A cysteine sits among leucines and isoleucines on a hydrophobic helix of the target, a DUF1569 domain-containing protein from Flavobacteriales. This helix, the loops flanking it and a short strand formed the site for a 91-residue minibinder. None of the binders was made or assayed, so all structures and binding effects are predictions.

Target sequence: MRKSLNDPDDVAALKQRLLNITETTERKWGRMNSAQMLCHCDKILQVGIGKIVLPRTNFLIRTIGVCAKIEMKIFSNGIPPNMPTFEVVKLKENCKFEESRDHLFATLDEFVKCLEQDNLLAEHVLFGKMSRHDWGSLQYTHINHHLNQFGV

Starting binder: PPPLSPELRALRDELQPVARSFRRRFKRRAKRYARKRKNSGDDSEEAQFYASIAFDDDDFDIKEDEVDAPFDEAELDADLAVLRRAEKLLE

The predicted pose of the binder on its target:
């Protein structure tokens, strides 16, 4: 079975892995510290809820997004390499670790409630049409990616 | 994890080169706009769009001679046809 935020066992497993992150946990790659990673994951979930609005996209980046959605849905390969992202969700701020963790857990709970109600954005500027199953699997994949980034 | 069916394996083999091509072409276009903005101060709507785009770690860099390469219209049409077939199969 594909992992998803629609599955309470998968959500519980992700939460346990998040609890293993500390302020001093070292990243395996990339540039974010652990607090920044938690803030980043929080921001990405807020997009689906509608609290953060991504900028408009053009045909090329939209095509890239649709390809990536298909790859992630079928092939379970994680996030494809060289994916573009948006400056608005890429953190440059100092994030306080415990506040960021608490905010992420709260946002994750809100996201799960929105999944249950089928009340997330129907369309993503990058990925196009988004069912609640798309949202659940893609956001699981994104959080899992960053947990792997920090070795938990 | 279960092995891919032959049909899904064939789709992966057809789709992945297309997906890489679009990412390469987009990154090349983004680099062209960044160069143009740096050289001439281009403030067009398109330049502002590409300024809002970020790239994480890259497995490769775009070569200098590829930055200004024109789009091949026939290659783009073929790539879009593959994508449309993939979307239809997943409906």
């Amino acid at each position: 079975m594909r992992k998803s935020l629609n599955d309470p066992d998968d959500v519980a497993a992700l939460k346990q892995r998040l609890l293993n992150i500390t302020e001093t946990t070292e990243r395996k790659w990339g540039r974010m510290n652990s607090a920044q990673m938690l803030c980043h994951c929080d921001k990405i979930l807020q997009v689906g809820i509608g609290k953060i609005v991504l900028p408009r996209t053009n045909f090329l980046i939209r095509t890239i997004g649709v390809c990536a959605k298909i790859e992630m849905k079928i092939f379970s390969n994680g996030i494809p390499p060289n994916m573009p992202t948006f400056e608005v969700v890429k953190l440059k701020e100092n994030c306080k670790f415990e506040e960021s963790r608490d905010h992420l857990f709260a946002t994750l709970d809100e996201f799960v409630k929105c999944l249950e109600q089928d009340n997330l954005l129907a369309e993503h500027v990058l990925f196009g049409k988004m069912s609640r199953h798309d949202w659940g699997s893609l956001q699981y994949t994104h959080i899992n990616h960053h947990l792997n980034q920090f070795g938990v | 994890p279960p092995p891919l069916s032959p049909e899904l394996r064939a789709l992966r083999d057809e789709l992945q080169p297309v997906a890489r091509s679009f990412r390469r072409r987009f990154k090349r276009r983004a680099k062209r706009y960044a160069r143009k903005r740096k050289n001439s101060g281009d403030d067009s709507e398109e330049a502002q769009f590409y300024a809002s785009i970020a790239f994480d770690d890259d497995d490769f860099d775009i070569k200098e001679d590829e930055v200004d390469a024109p789009f091949d219209e026939a290659e783009l049409d073929a790539d879009l046809a593959v994508l449309r077939r993939a979307e239809k199969l997943l409906e």

Each variant was built on the best design so far, called the template, and compared with it.

The first variant, F26L/L83D, altered binder Phe26, which lay against target Leu60, Ile61, Ile64 and Pro84, and binder Leu83, which touched target Cys67. The pair was predicted to make the binder far less potent and was discarded. Leu26 no longer reached target Leu60, and Asp83 had no lasting partner. Either loss of hydrophobic contact could have been responsible.

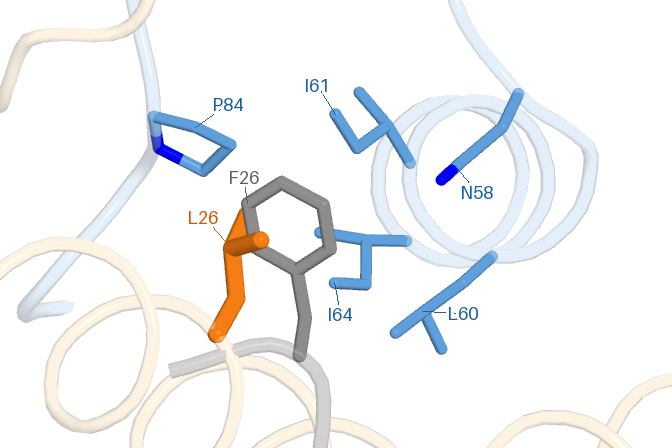
F26L beside target Leu60, Ile61, Ile64 and Pro84, with the old side chain gray, the new one orange and target residues blue. Here and below, any dashes link polar atoms that lie close in one sampled model; the text counts only contacts that most of the models share.

In A19L/I53A/L80E, the original Ala19, Ile53 and Leu80 touched target Cys67, Phe86 and Phe59, respectively. Modelled binding moved downward, and the template stayed. Leu19 met target Ile64 instead, while Ala53 and Glu80 only grazed the target. Uncovering the two aromatic rings may have been costly.

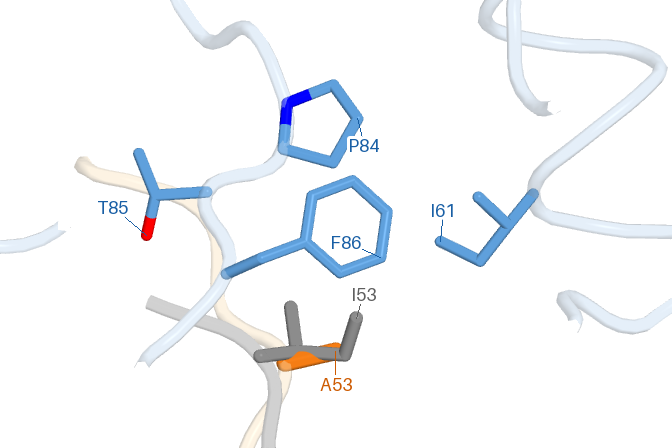
I53A near target Pro84, Thr85 and Phe86.

R12E reversed the charge of a first-helix residue resting on target Phe75. The computed complex was more stable, and this variant became the template. Glu12 touched target Ile74 and Phe75, and binder Leu4 and Leu11 also reached Ile74. However, Glu12 lay near the like-charged target Glu71, which lost its salt bridge to binder Arg23, so the contacts did not clearly explain the gain.

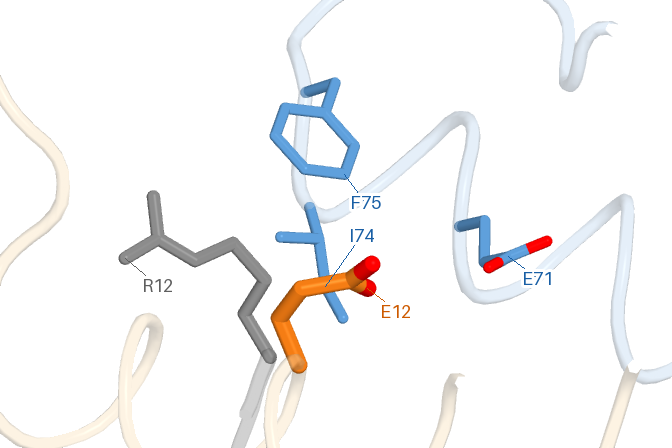
R12E beside target Glu71, Ile74 and Phe75.

R23Q/A54E replaced Arg23, which leaned on target Ile64, and Ala54, whose backbone paired with target Thr85. The predicted interaction was reinforced, and both replacements were kept. Gln23 hydrogen-bonded to the backbone of target Asn82, while Glu54 preserved the strand pairing and added a salt bridge to target Lys90. Either polar link could have helped.

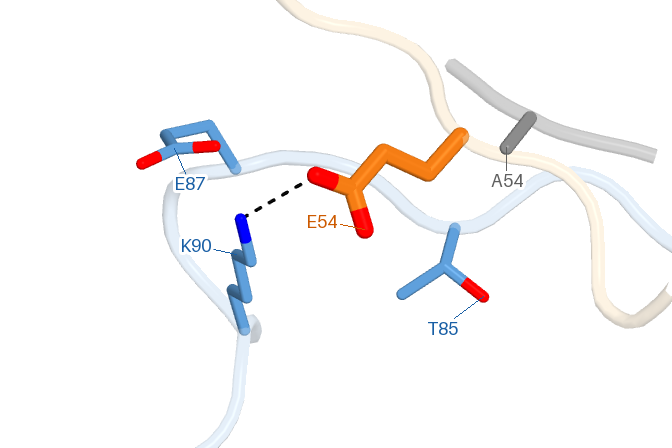
A54E with target Thr85, Glu87 and Lys90.

A19Y/R25K/I53V changed Ala19, beside target Cys67; Arg25, on target Leu60; and Ile53, on target Pro84 and Phe86. The binder was predicted to be more potent, and all three entered the template. Tyr19 spanned target Ile64, Cys67, Pro80 and Met83 and hydrogen-bonded to the Pro81 backbone. Val53 kept its partners, whereas Lys25 loosened its contact. Filling the space between the target's helix and loop plausibly helped, although the tyrosine was not tried alone.

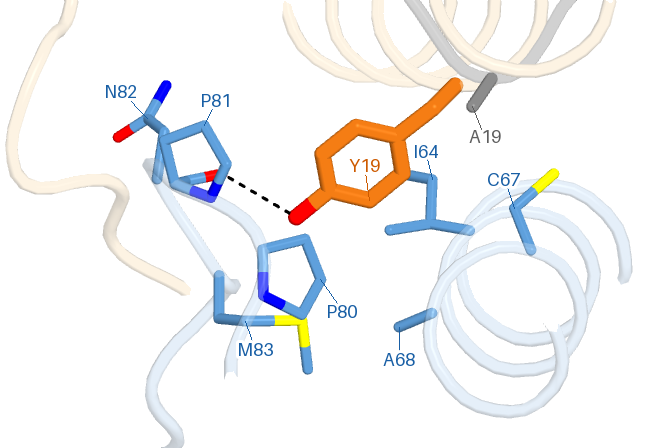
A19Y among target Ile64, Cys67, Pro80, Pro81 and Met83.

E12R/S52Q replaced Glu12, which touched target Phe75 and hydrogen-bonded to Asn77, and Ser52, whose backbone paired with target Glu87. Modelled binding moved neither clearly up nor down, leaving the template unchanged. Arg12 traded the hydrogen bond for a salt bridge with target Glu71, and Gln52 kept its pairing while reaching target Pro55. These changes may have offset one another.

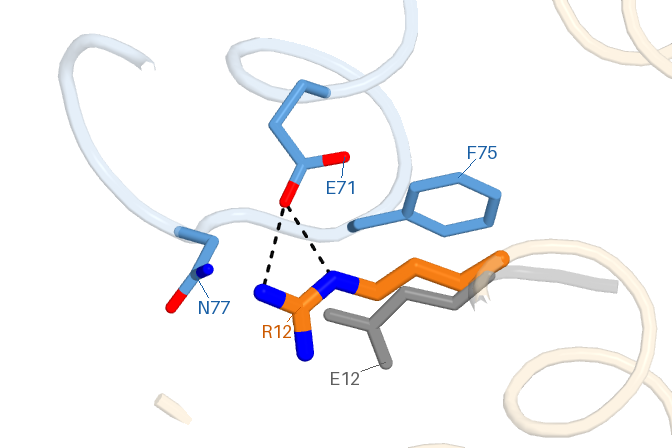
E12R near target Glu71, Phe75 and Asn77.

F26L/F55E removed two binder rings: Phe26 from target Leu60 and Ile61, and Phe55 from target Asn82 and Pro84. The computed complex was far less stable, and the variant was dropped. The binder shifted, bringing Leu26 against target Ile64 and Phe86 and leaving Glu55 almost without contact. Both variants containing F26L had thus fared badly, but each also exchanged a hydrophobic residue for an acid.

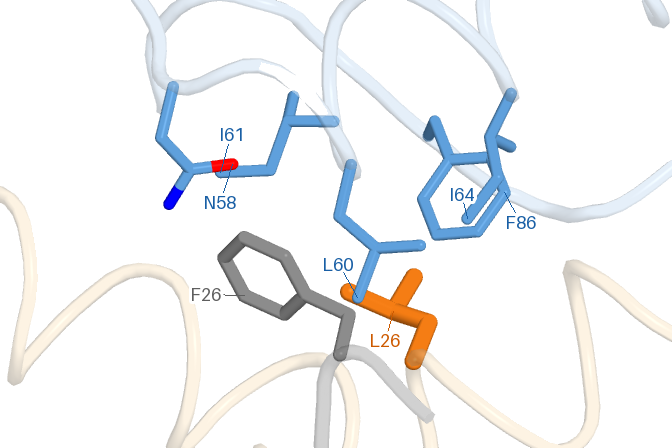
F26L with target Leu60, Ile61, Ile64 and Phe86.

Y19M/F49L altered Tyr19, between the target's helix and loop, and Phe49, which covered target Thr57, Asn58 and Ile61. The predicted interaction was essentially undisturbed, and the template was retained. Met19 touched target Cys67, Ala68 and Pro80, Leu49 kept Thr57 and Asn58, and binder Gln23 took over the hydrogen bond to target Pro81. Sizeable nonpolar side chains could apparently stand in for both rings.

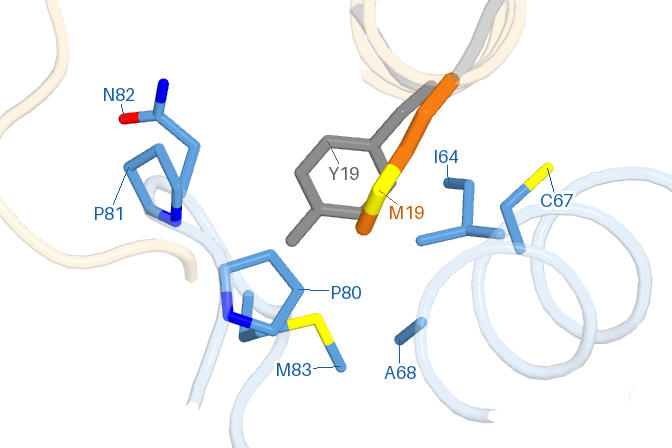
Y19M among target Cys67, Ala68, Pro80 and Pro81.

F26I/F49S/D56H changed both phenylalanines contacting target Ile61, along with Asp56, whose backbone bonded to target Asn82. Per the model, binding declined, so none was kept. Ile26 still met target Leu60, Ile61 and Ile64, but His56 only brushed Asn82, and Ser49 exchanged its packing for a hydrogen bond to the target's Arg56 backbone. That bond may have been poor compensation for the lost nonpolar surface.

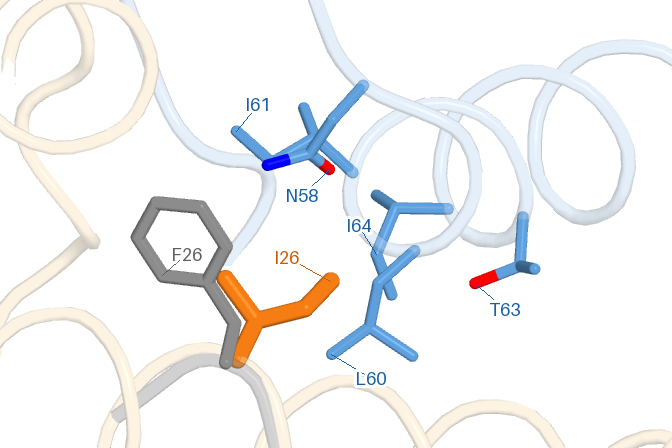
F26I beside target Leu60, Ile61 and Ile64.

E12D/Q23E replaced two hydrogen-bonding residues, Glu12 at target Asn77 and Gln23 at the backbone of target Asn82. The modelled complex was less stable, and the template stood. Asp12 kept the same partners. Glu23 still bonded to Asn82, but no longer to its backbone, and binder Tyr19 lost its bond to target Pro81. Unlike an amide, a carboxylate cannot donate a hydrogen bond to a backbone carbonyl, which may have mattered here.

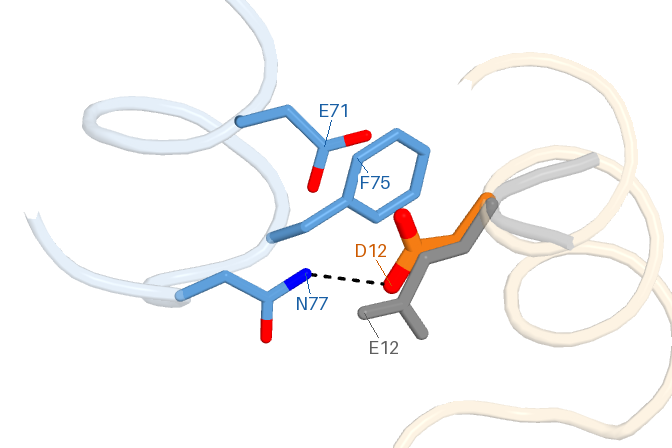
E12D near target Glu71, Phe75 and Asn77.

In L11Y/L15E, the original Leu11 grazed target Phe75, while Leu15 rested on target Cys67 and Ile70. The predicted interaction was severely undermined, and the pair was rejected. The binder could not be placed reliably, so its new contacts were unknown. A charge facing the hydrophobic helix was a likely cause, though the tyrosine may have contributed.

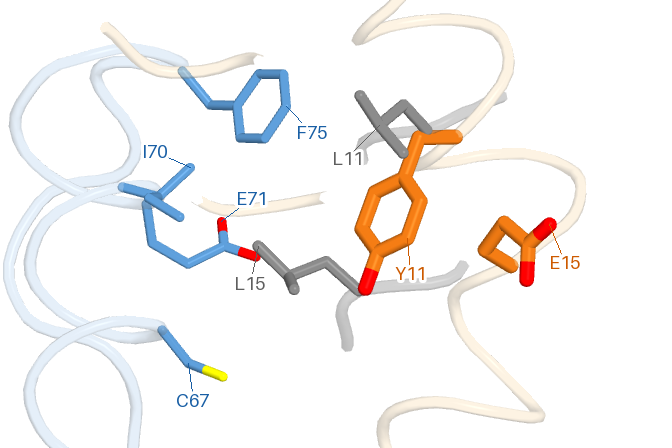
L11Y/L15E laid onto the template's pose, near target Cys67, Ile70 and Phe75.

S52N/L90V altered Ser52, paired with target Glu87, and the binder's Leu90, which touched target Lys69, Ile70 and Ile74. The resulting binder was expected to be less potent and was set aside. Asn52 preserved the backbone bond, but Val90 fell short of Lys69, and binder Leu89 lost target Ile74. The shorter, branched valine may have suited this helix end less well.

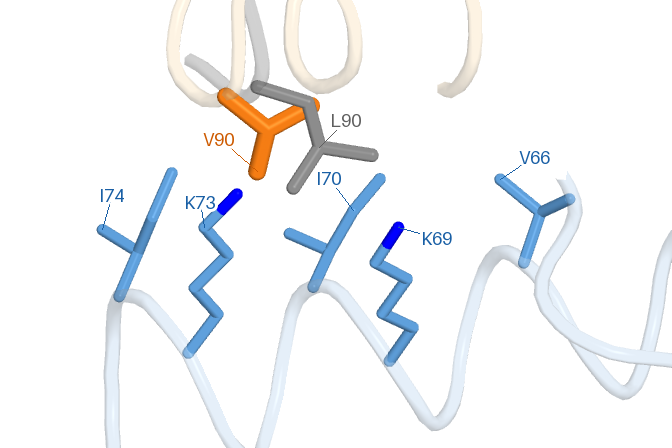
L90V with target Lys69, Ile70 and Ile74.

L11E/E54D changed Leu11, at the edge of target Phe75, and Glu54, which linked to target Thr85 and Lys90. Computed binding fell steeply, and neither was adopted. Glu11 made no persistent contact, and Asp54 lost both the backbone pairing and the salt bridge. Aspartate's shorter reach and low strand propensity offered one explanation, although its effect was not isolated.

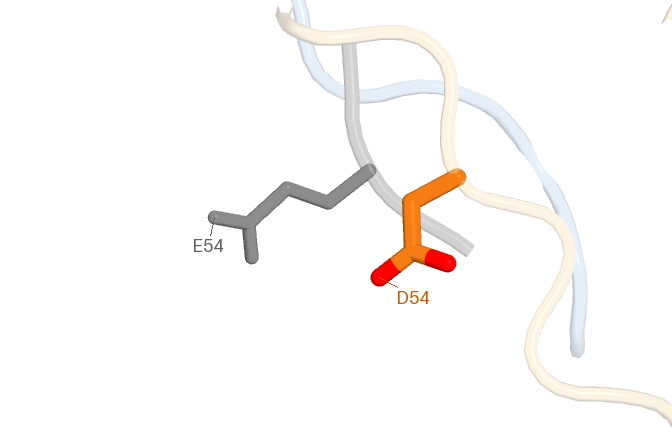
E54D, with the template binder laid onto the variant's pose.

E12R/F22I/F60Q replaced Glu12, at target Phe75 and Asn77; Phe22, across target Phe59, Leu60, Thr63 and Ile64; and Phe60, which skimmed target Asn82. The predicted complex was less stable, and the template remained. Arg12 again bridged to target Glu71, Ile22 lost Phe59, and Gln60 had no steady partner. Since E12R had been tolerated alongside S52Q, suspicion fell mainly on the lost ring at position 22.

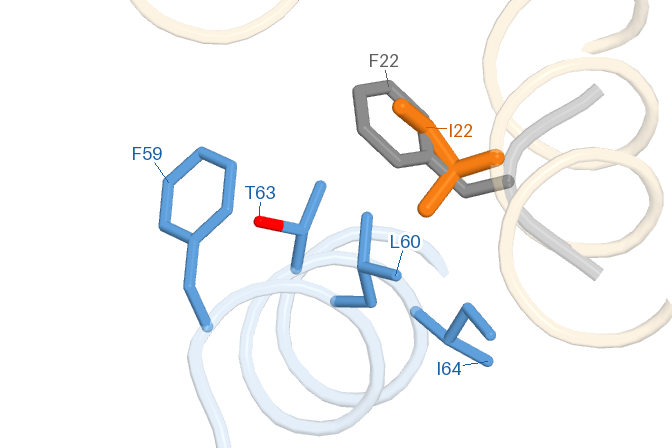
F22I beside target Phe59, Leu60, Thr63 and Ile64.

E12D/Y50E shortened Glu12, beside target Phe75 and Asn77, and replaced Tyr50, which hydrogen-bonded to target Asn58. The modelled interaction was greatly weakened, and the variant was discarded. Both new residues kept their partners, although binder Tyr19 lost target Met83 and binder Phe22 lost target Leu60. These modest changes did not explain so large a decline.

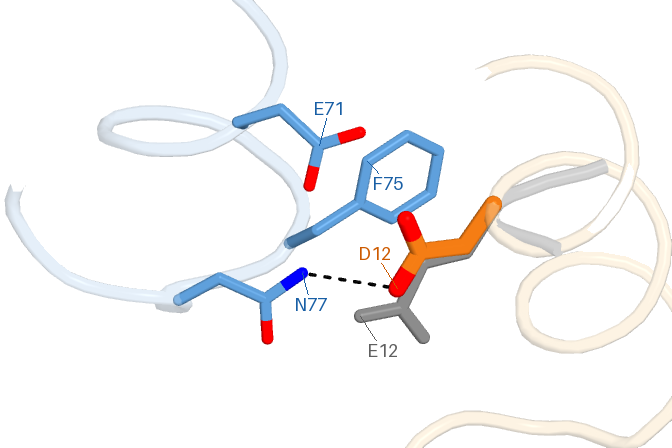
E12D with target Glu71, Phe75 and Asn77.

P17G/F55L changed Pro17, a first-helix residue without lasting target contact, and Phe55, on target Asn82 and Pro84. The pair was predicted to make the binder more potent, and both were kept. Gly17 also lacked a partner, and Leu55 retained only Pro84, but binder Val18 now reached target Cys67 and binder Gln23 bonded to the target's Pro81 backbone. Removing the proline may have let the helix settle, though neither replacement was examined alone.

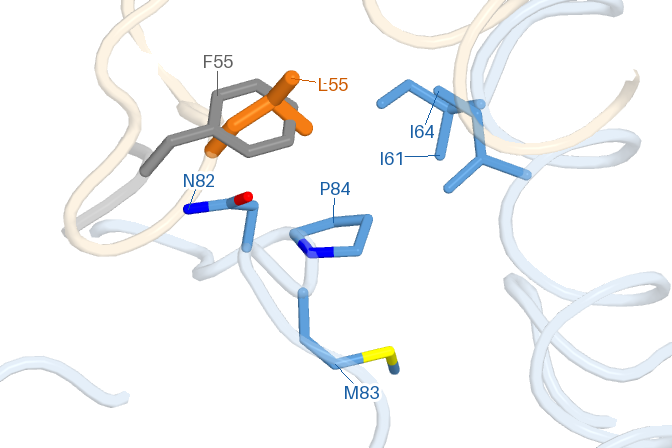
F55L near target Asn82, Met83 and Pro84.

This variant was the best overall. It carried R12E/P17G/A19Y/R23Q/R25K/I53V/A54E/F55L and was predicted to bind far better than the starting design, with a confidently modelled interface.

Final binder: PPPLSPELRALEDELQGVYRSFQRKFKRRAKRYARKRKNSGDDSEEAQFYASVELDDDDFDIKEDEVDAPFDEAELDADLAVLRRAEKLLE

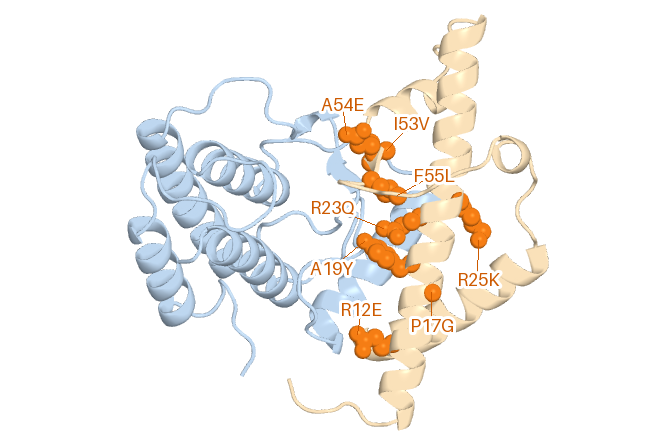
The final complex, with the target pale blue, the binder pale orange and side chains that differ from the start as orange spheres.

For this target, the predictions favored a binder that covered the hydrophobic helix from Phe59 to Phe75 with nonpolar side chains: leucines at binder positions 15, 80 and 90, and phenylalanines at 22 and 26. Positions 19 and 49 suited bulky residues, with tyrosine and phenylalanine about matched by methionine and leucine. Along the target's strand, the favored binder combined backbone pairing at 52 and 54 with hydrophobic residues at 53 and 55. Its polar side chains had specific partners: glutamate at 54 for target Lys90, glutamine at 23 for the backbone of target Pro81 and Asn82, and, less decisively, glutamate at 12 for target Asn77.

Most replacements were judged in combination, so individual preferences remained inferences. Within that limit, the predictions argued against acids at binder positions 15, 23, 50, 55, 80 and 83, smaller side chains at 22, 26 and 90, serine at 49 or alanine at 53, and shortening the glutamates at 12 and 54 to aspartate.